Designing a minibinder against fruit bat phospholipase A2

A phenylalanine near the C-terminus, just past a proline and a serine, is the landmark of this largely hydrophobic site on phospholipase A2 from Pteropodinae. The binder has 94 residues and meets the site with two helices. Nothing here was tested at the bench: structures and effects on binding are all model predictions.

Target sequence: MKGLLILAWFLACGVHTVPGSLLNLMWMIEEVTGKNALINYAFYGCYCGWGGHGTPKDATDWCCWEHDRCYGRMEDNGCKYWTIYKHRVTRGLVTCERGSRCQMGLCNCDRKLVYCLKKNLRSYNNRYRHFPSFCCT

Starting binder: MSEKDKAKVKTLRIEISALKLELEPLQKLIDNIEGFIKEFKEEREKLKGSNSARGKYVKKMLRKAQAELKEKKFMKKFLESAKKSYQKEVKALQ

Backbone model:
Amino acid sequence: MKGLLILAWFLACGVHTVPGSLLNLMWMIEEVTGKNALINYAFYGCYCGWGGHGTPKDATDWCCWEHDRCYGRMEDNGCKYWTIYKHRVTRGLVTCERGSRCQMGLCNCDRKLVYCLKKNLRSYNNRYRHFPSFCCT
Amino acid sequence: MSEKDKAKVKTLRIEISALKLELEPLQKLIDNIEGFIKEFKEEREKLKGSNSARGKYVKKMLRKAQAELKEKKFMKKFLESAKKSYQKEVKALQ
């Protein structure tokens, strides 16, 4: 979920172009789950939106915990999280368009996230939507 | 208005929309933190003069909550300022 925080930072620092990778993640979440990414996931639990600490609060938060680790592995392999990739969504199925190793890897991290979020929509808990970091243990 | 200006306005409007969408959940988070701070302050007052483990925990949590509130209020002011600046730029190009 680091991408949502970076979007806010780029906009706040006066950068007039939004990196395509951040828009891809936001749109992929909305396309697959039906929920706006910023409203519903920017501050969810301990790991969604802002990288964090503690035990994830629920299944949705575990999705974000795993996504943070996925991006960490990509960074360890020299991939920039703002790498632009192309994708399609057809009948809820995400297809990562052919590209570089980094493009495919980041797209796959995001694809796994949105499938995990969709799978766990029934347990999405409004109590965690605006969750303070100090409550994470 | 030039084609270059039309494209810039379109980009700025997307960025303004994203800032608005981020500010809404941020304000709700700030409200939640303020609620916790109120509760911790009340409990600290009830434990005033006691040197209990609960009293030490409440003081620690209050400090953490106040630090997070300061951070989130700074983020809010920053995003609001960016939004106003972009809105001003859109107006100037029209």
């Amino acid at each position: 979920m680091k991408g949502l925080l970076i979007l806010a930072w780029f906009l706040a620092c006066g950068v007039h172009t939004v990196p395509g990778s951040l828009l891809n993640l936001m749109w992929m979440i909305e396309e697959v789950t039906g929920k706006n990414a910023l409203i519903n996931y920017a501050f969810y639990g301990c790991y969604c939106g802002w990288g964090g600490h503690g035990t994830p609060k629920d299944a949705t938060d575990w999705c974000c915990w795993e996504h943070d680790r996925c991006y960490g592995r990509m960074e360890d392999n020299g991939c920039k999280y703002w790498t632009i990739y192309k994708h399609r969504v057809t009948r809820g199925l995400v297809t990562c368009e052919r590209g570089s190793r980094c493009q495919m890897g980041l797209c796959n991290c995001d694809r796994k996230l949105v499938y995990c979020l969709k799978k766990n929509l029934r347990s999405y808990n409004n109590r965690y939507r605006h969750f303070p970091s100090f409550c994470c243990t | 208005m030039s084609e270059k200006d039309k494209a810039k306005v379109k980009t700025l409007r997307i960025e303004i929309s994203a800032l608005k969408l981020e500010l809404e959940p941020l304000q709700k988070l700030i409200d939640n933190i303020e609620g916790f701070i109120k509760e911790f302050k009340e409990e600290r007052e009830k434990l005033k003069g006691s040197n209990s483990a609960r009293g030490k925990y409440v003081k620690k949590m209050l400090r953490k909550a106040q630090a997070e509130l300061k951070e989130k209020k700074f983020m809010k002011k920053f995003l609001e300022s960016a939004k106003k600046s972009y809105q001003k730029e859109v107006k100037a190009l029209q």

Every mutation is made in the binder. Each variant is built from, and compared with, the template, meaning the best design so far.

1. Problem: What do Glu15Gln/Glu68Asp/Leu79Tyr, spread over both helices, do to the starting design? Solution: Predicted affinity falls sharply, and the template stays. The binder adopts a different pose. Gln15 leaves target Leu11, His16, Thr17 and Val18 to hydrogen-bond with Glu30 and Asn36. The shorter Asp68 loses the hydrogen bonds Glu68 made to the backbone of target Ser133 and Phe134. Tyr79 moves from target Ala8 to Ile39, Phe43 and His130. No single mutation can be blamed.

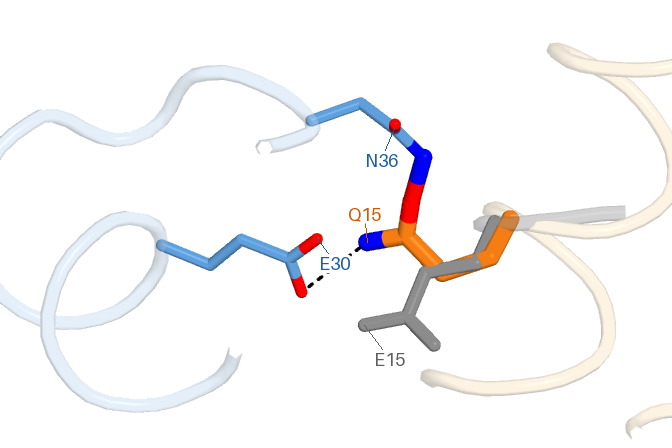
Glu15Gln near target Glu30 and Asn36, with the old binder laid onto the new pose (old side chain gray, new one orange, target residues blue). These views use one predicted model apiece and draw its polar contacts as dashes; some don't hold up in repeat predictions, and the text doesn't count them.

2. Problem: How does Phe36Tyr, on helix 1, fare? Solution: It ranks higher and becomes the template. Both rings lie against target Pro132, Phe134 and Cys135, and no hydrogen bond to the target appears for the added hydroxyl. Elsewhere, binder Phe78 gains target Trp9 and binder Tyr86 gains target Gly14. The local contacts do not explain the improvement.

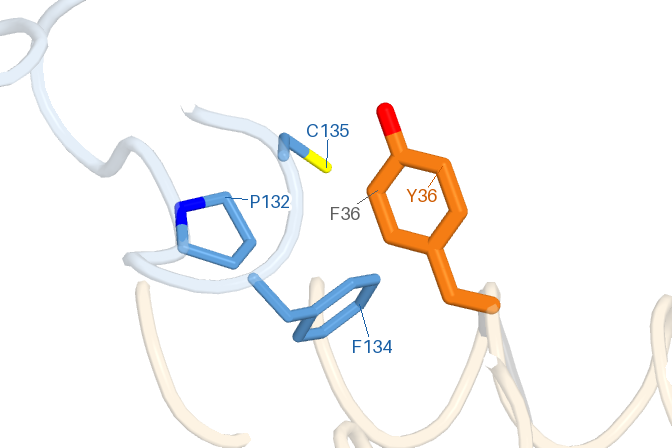
Phe36Tyr beside target Pro132, Phe134 and Cys135.

3. Problem: What follows from Ala18Met/Phe78Gln/Ala92Glu? Solution: Predicted affinity rises, and all three mutations are carried forward. Ala18, on helix 1, only grazed target Leu11 and Leu38, whereas the longer Met18 reaches Leu23 and Met26. On helix 2, Gln78 gives up the phenylalanine's contacts with target Trp9, Ala12 and Cys13, and position 92 stays off the interface. The new hydrophobic packing at 18 is a plausible cause, though it is not tested alone.

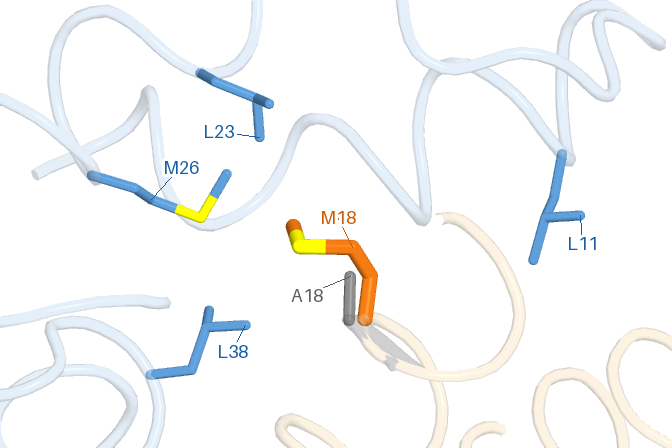
Ala18Met among target Leu11, Leu23, Met26 and Leu38.

4. Problem: Where does Glu22Met/Lys28Tyr/Lys64Arg rank? Solution: About level with the template, which is kept. Met22, on helix 1, settles against target Ala8 and Leu38, where glutamate had only glancing contacts. Tyr28 rests on target His130 as lysine did, and Arg64, like Lys64, merely brushes target Phe134. Any benefit from the methionine is either small or offset by the other mutations.

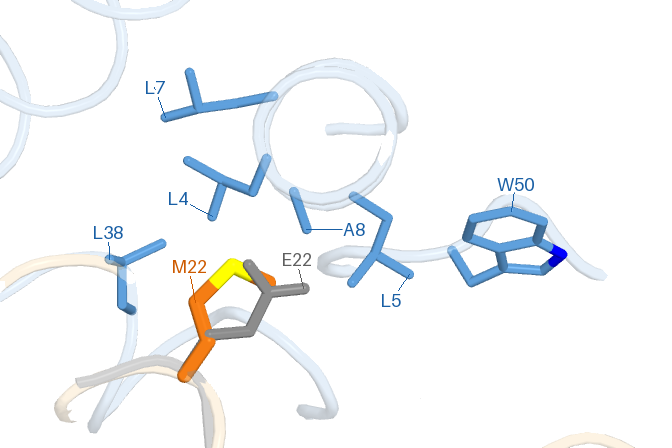
Glu22Met with target Leu7, Ala8, Leu38 and Trp50.

5. Problem: Does Leu19Met, on helix 1, change predicted affinity? Solution: It holds steady, so the template stands. Leu19 has no lasting target contact in this template, while Met19 reaches target Leu11. Nearby contacts are both gained and lost, so the added packing may amount to a rearrangement with little net value.

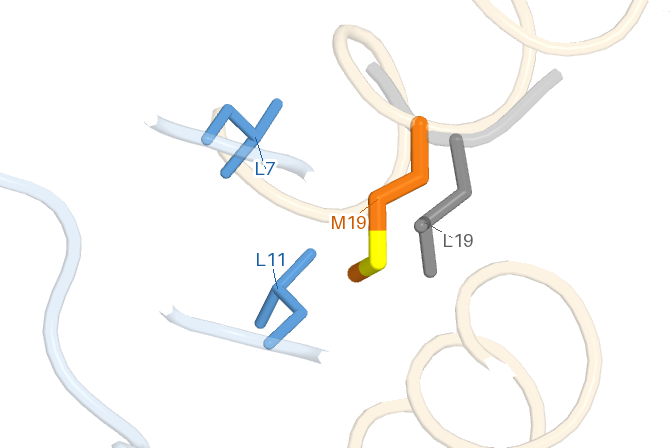
Leu19Met near target Leu7 and Leu11.

6. Problem: What is the effect of Tyr36Arg? Solution: It is predicted to destabilize the complex severely and is dropped. Arg36 still touches target Phe134 and Cys135 but loses Pro132, and binder Leu21 slips off target Leu38. Aromatic rings stack well on proline, so a flexible, charged chain probably makes a poor substitute on this nonpolar patch.

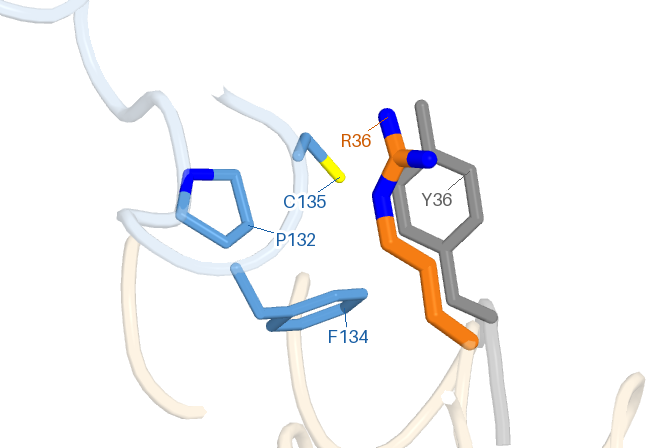
Tyr36Arg beside target Pro132, Phe134 and Cys135.

7. Problem: How does the complex respond to Leu21Asn, on helix 1? Solution: The ranking scarcely moves, and Leu21 stays. Asparagine contacts target Leu38 and Ile39 just as leucine did. That a small polar residue serves here suggests a position at the rim of the interface, where an amide can still reach water.

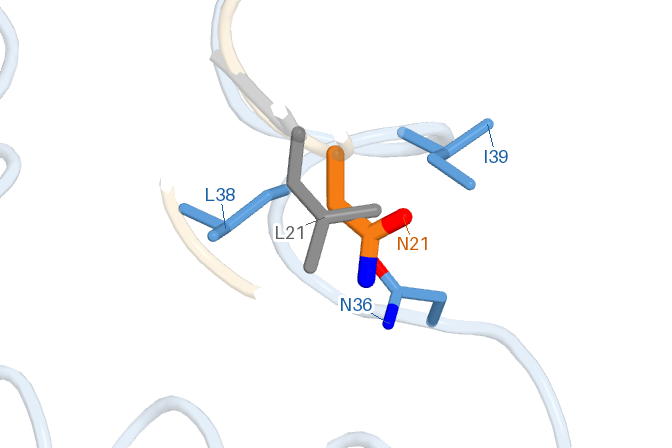
Leu21Asn near target Asn36, Leu38 and Ile39.

8. Problem: What happens with Ala65Ile, on helix 2? Solution: The variant ranks far lower and is discarded. Ala65 sits directly against target Phe134, which binder Ile33, Tyr36, Phe40, Met61 and Glu68 also surround. With isoleucine, no reliable bound arrangement is found, so its contacts are unknown. The likely explanation is that the branched side chain takes up space the target's ring needs.

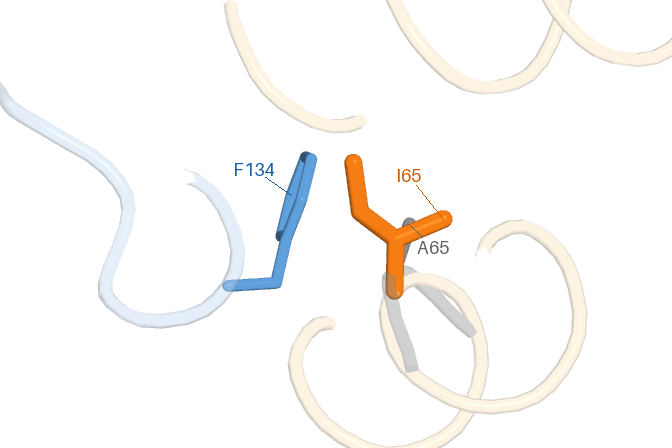
Ala65Ile at target Phe134, with the variant laid onto the earlier design's pose.

9. Problem: And Ala82Gly, farther along helix 2? Solution: Predicted affinity is essentially unchanged, and so is the template. Neither residue keeps a stable contact with the target. Glycine tends to weaken helices, but no such cost shows here.

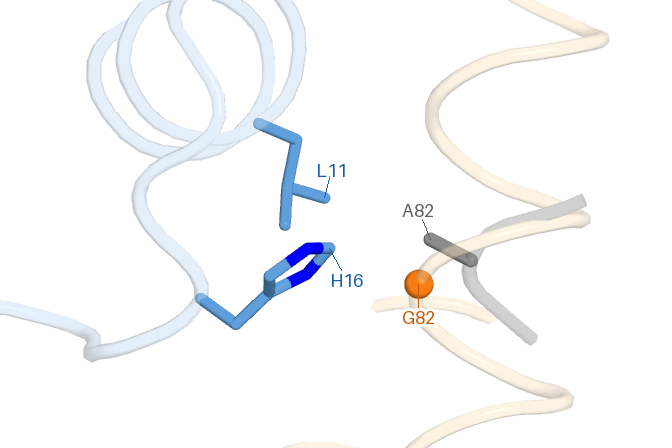
Ala82Gly with target Leu11 and His16.

10. Problem: What does Glu22Leu do? Solution: It is predicted to stabilize the complex and becomes the new template. Leu22 nestles against target Ala8, Leu38 and Phe43, replacing a charged group that made only fleeting contacts with a nonpolar surface. Binder Glu15 and Met18 also pick up target Leu11. Met22 in variant 4 did not engage Phe43, so leucine's shape may fit better, though that variant's other mutations blur the comparison.

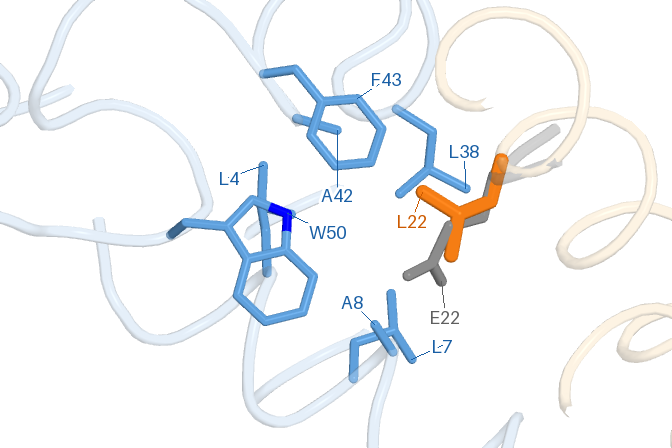
Glu22Leu among target Ala8, Leu38, Ala42, Phe43 and Trp50.

11. Problem: How do Glu68Gln/Lys72Arg/Leu79Val, all on helix 2, compare with the template? Solution: Predicted affinity falls, and none is kept. Gln68 still hydrogen-bonds to the backbone of target Ser133 and adds a bond to its side chain, but loses the bond to the Phe134 backbone. Arg72, like lysine, only skims target Trp50, and Val79 loosens the contact with target Ala12. A carboxylate is well suited to accepting bonds from consecutive backbone NH groups, making position 68 a suspect, though an unproven one.

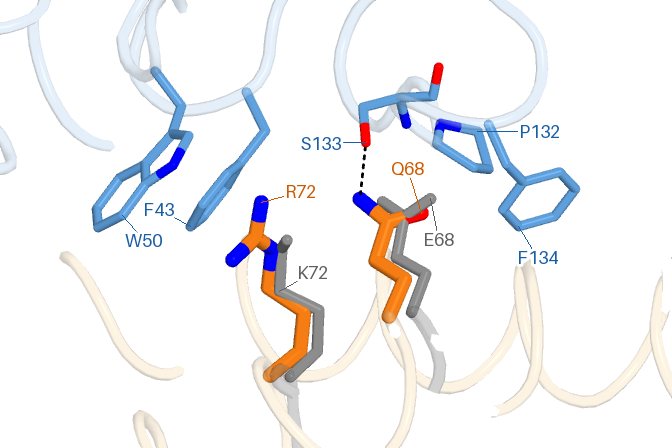
Glu68Gln/Lys72Arg with target Phe43, Trp50, Pro132, Ser133 and Phe134.

12. Problem: What comes of Leu79Ala on its own? Solution: It ranks about the same, leaving the template in place. Alanine no longer reaches target Ala12, so leucine's contact there seems dispensable. By inference, Val79 is unlikely to be the main cause of the drop in variant 11.

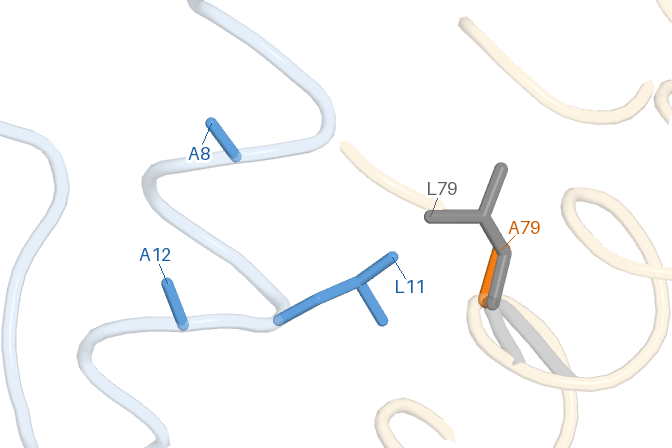
Leu79Ala near target Ala8, Leu11 and Ala12.

13. Problem: How does Met18Leu fare? Solution: No real shift in affinity is predicted, and Met18 remains. Methionine now touches target Leu11, Leu23, Met26 and Leu38, of which leucine retains Leu11 and Met26. Binder Glu15 meanwhile gains a hydrogen bond to target His16. Either hydrophobic side chain appears adequate.

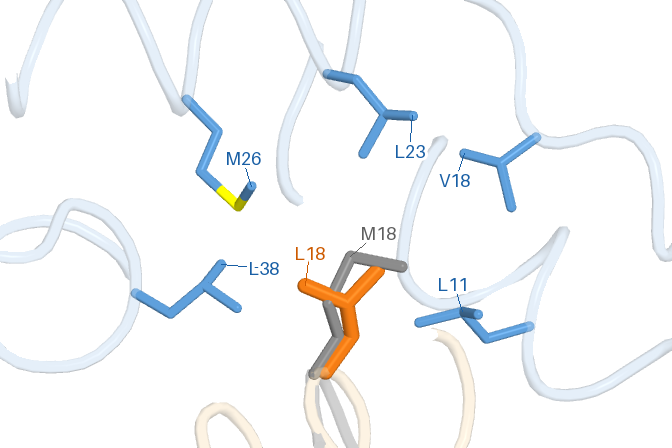
Met18Leu among target Leu11, Val18, Leu23, Met26 and Leu38.

14. Problem: Where does Leu21Met land? Solution: It roughly ties with the template and is not adopted. Methionine lies on target Leu38 and Ile39, as leucine and asparagine did, which reinforces the view that this position is permissive.

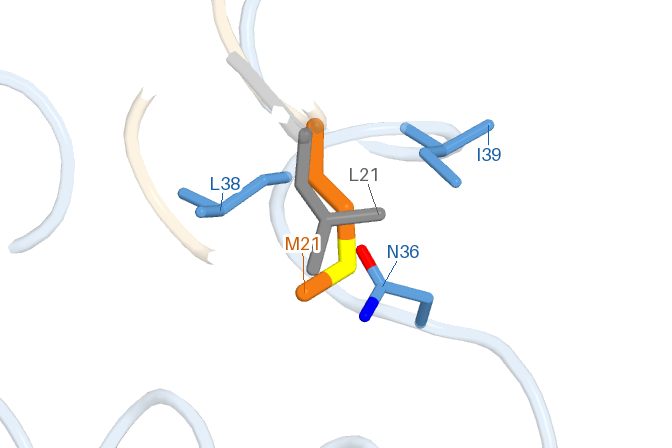
Leu21Met near target Asn36, Leu38 and Ile39.

15. Problem: What does Met61Ile, on helix 2, do? Solution: Predicted affinity stays flat, and Met61 is retained. Both side chains press against target Phe134. Isoleucine is thus tolerated here but not one helical turn away at 65, presumably because it replaces a residue of similar size.

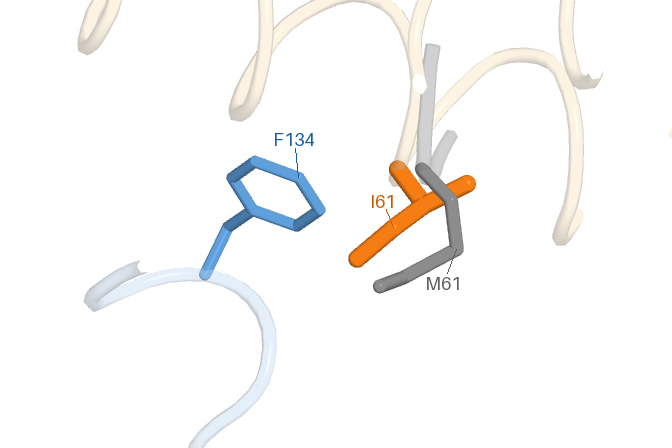
Met61Ile beside target Phe134.

16. Problem: What is the result of Leu19Arg/Tyr36Phe/Ala82Arg? Solution: The ranking is about even, so the template carries on. Arg19 keeps leucine's contact with target Leu11 and adds a hydrogen bond to its backbone. Arg82 bonds to the backbone of target Gly14, where alanine had only faint contacts nearby. Phe36 covers target Pro132, Phe134 and Cys135 as tyrosine did. The arginines might mask a cost of losing the hydroxyl, or the hydroxyl may matter little in this template.

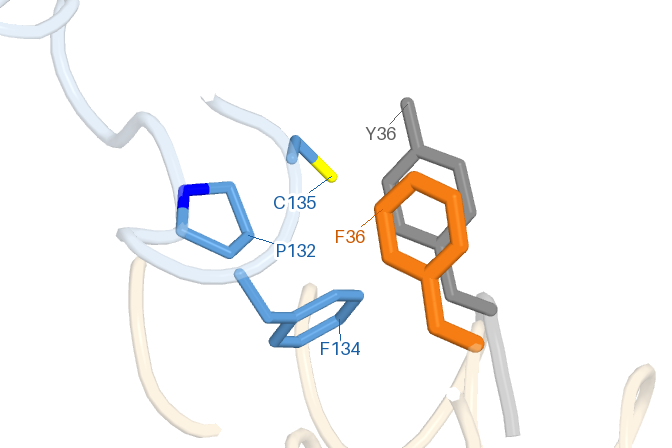
Tyr36Phe beside target Pro132, Phe134 and Cys135.

17. Problem: How does Leu21Asn/Lys28Pro/Tyr86Asn rank? Solution: It comes out near the template and does not replace it. Asn21 keeps target Leu38 and Ile39 and adds Asn36. Pro28 still meets target His130, although proline usually strains a helix. Asn86, on helix 2, loses tyrosine's packing on target Gly14 and His16 and its hydrogen bond to the Val15 backbone. The contacts do not show why these losses cost so little.

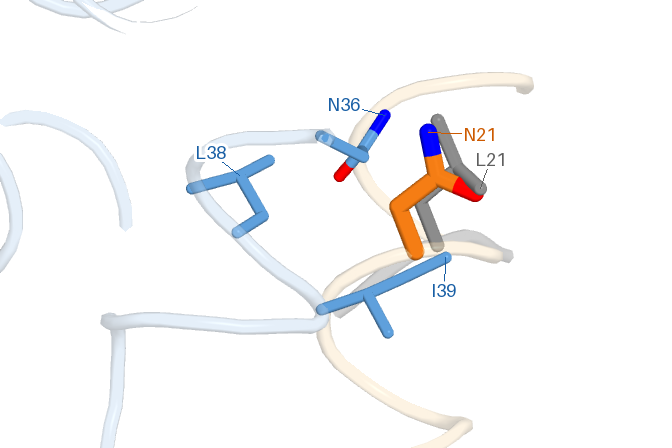
Leu21Asn near target Asn36, Leu38 and Ile39.

The best design overall is variant 10, carrying Ala18Met/Glu22Leu/Phe36Tyr/Phe78Gln/Ala92Glu. It ranks far above the starting binder, and its interface is predicted with confidence.

Final binder: MSEKDKAKVKTLRIEISMLKLLLEPLQKLIDNIEGYIKEFKEEREKLKGSNSARGKYVKKMLRKAQAELKEKKFMKKQLESAKKSYQKEVKELQ

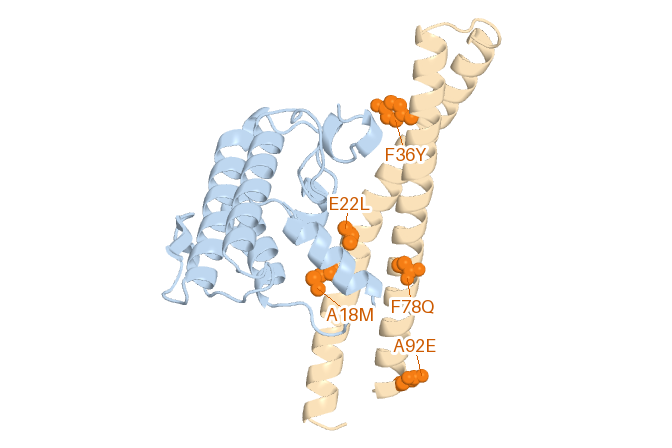
The final complex, with the target pale blue, the binder pale orange and side chains that differ from the start as orange spheres.

The predictions favor a close-fitting pocket for target Phe134, lined by binder Ile33, Tyr36, Phe40, Met61 and Ala65. Position 36 does best with an aromatic ring that also covers target Pro132, and position 65 with its small alanine. Glutamate at 68, bonding to the backbone of target Ser133 and Phe134, is worth keeping: both variants that replaced it rank lower, though each carried other mutations.

Along helix 1, the predictions favor nonpolar side chains: leucine at 22 against target Ala8, Leu38 and Phe43, and methionine or leucine at 18 against target Leu11 and Met26. Binder Pro25, Leu26 and Leu29 cover target Phe43, and binder Asn32 bonds to the target's His130 backbone, but these positions were never varied.

Binder positions 19, 21, 28, 61, 79, 82 and 86 accept at least some substitutions with little predicted effect, and extra contacts there bring no clear gain. The choices to avoid are arginine at 36, added bulk at 65, glutamate on the nonpolar patch facing 22 and, more tentatively, a shorter or uncharged side chain at 68.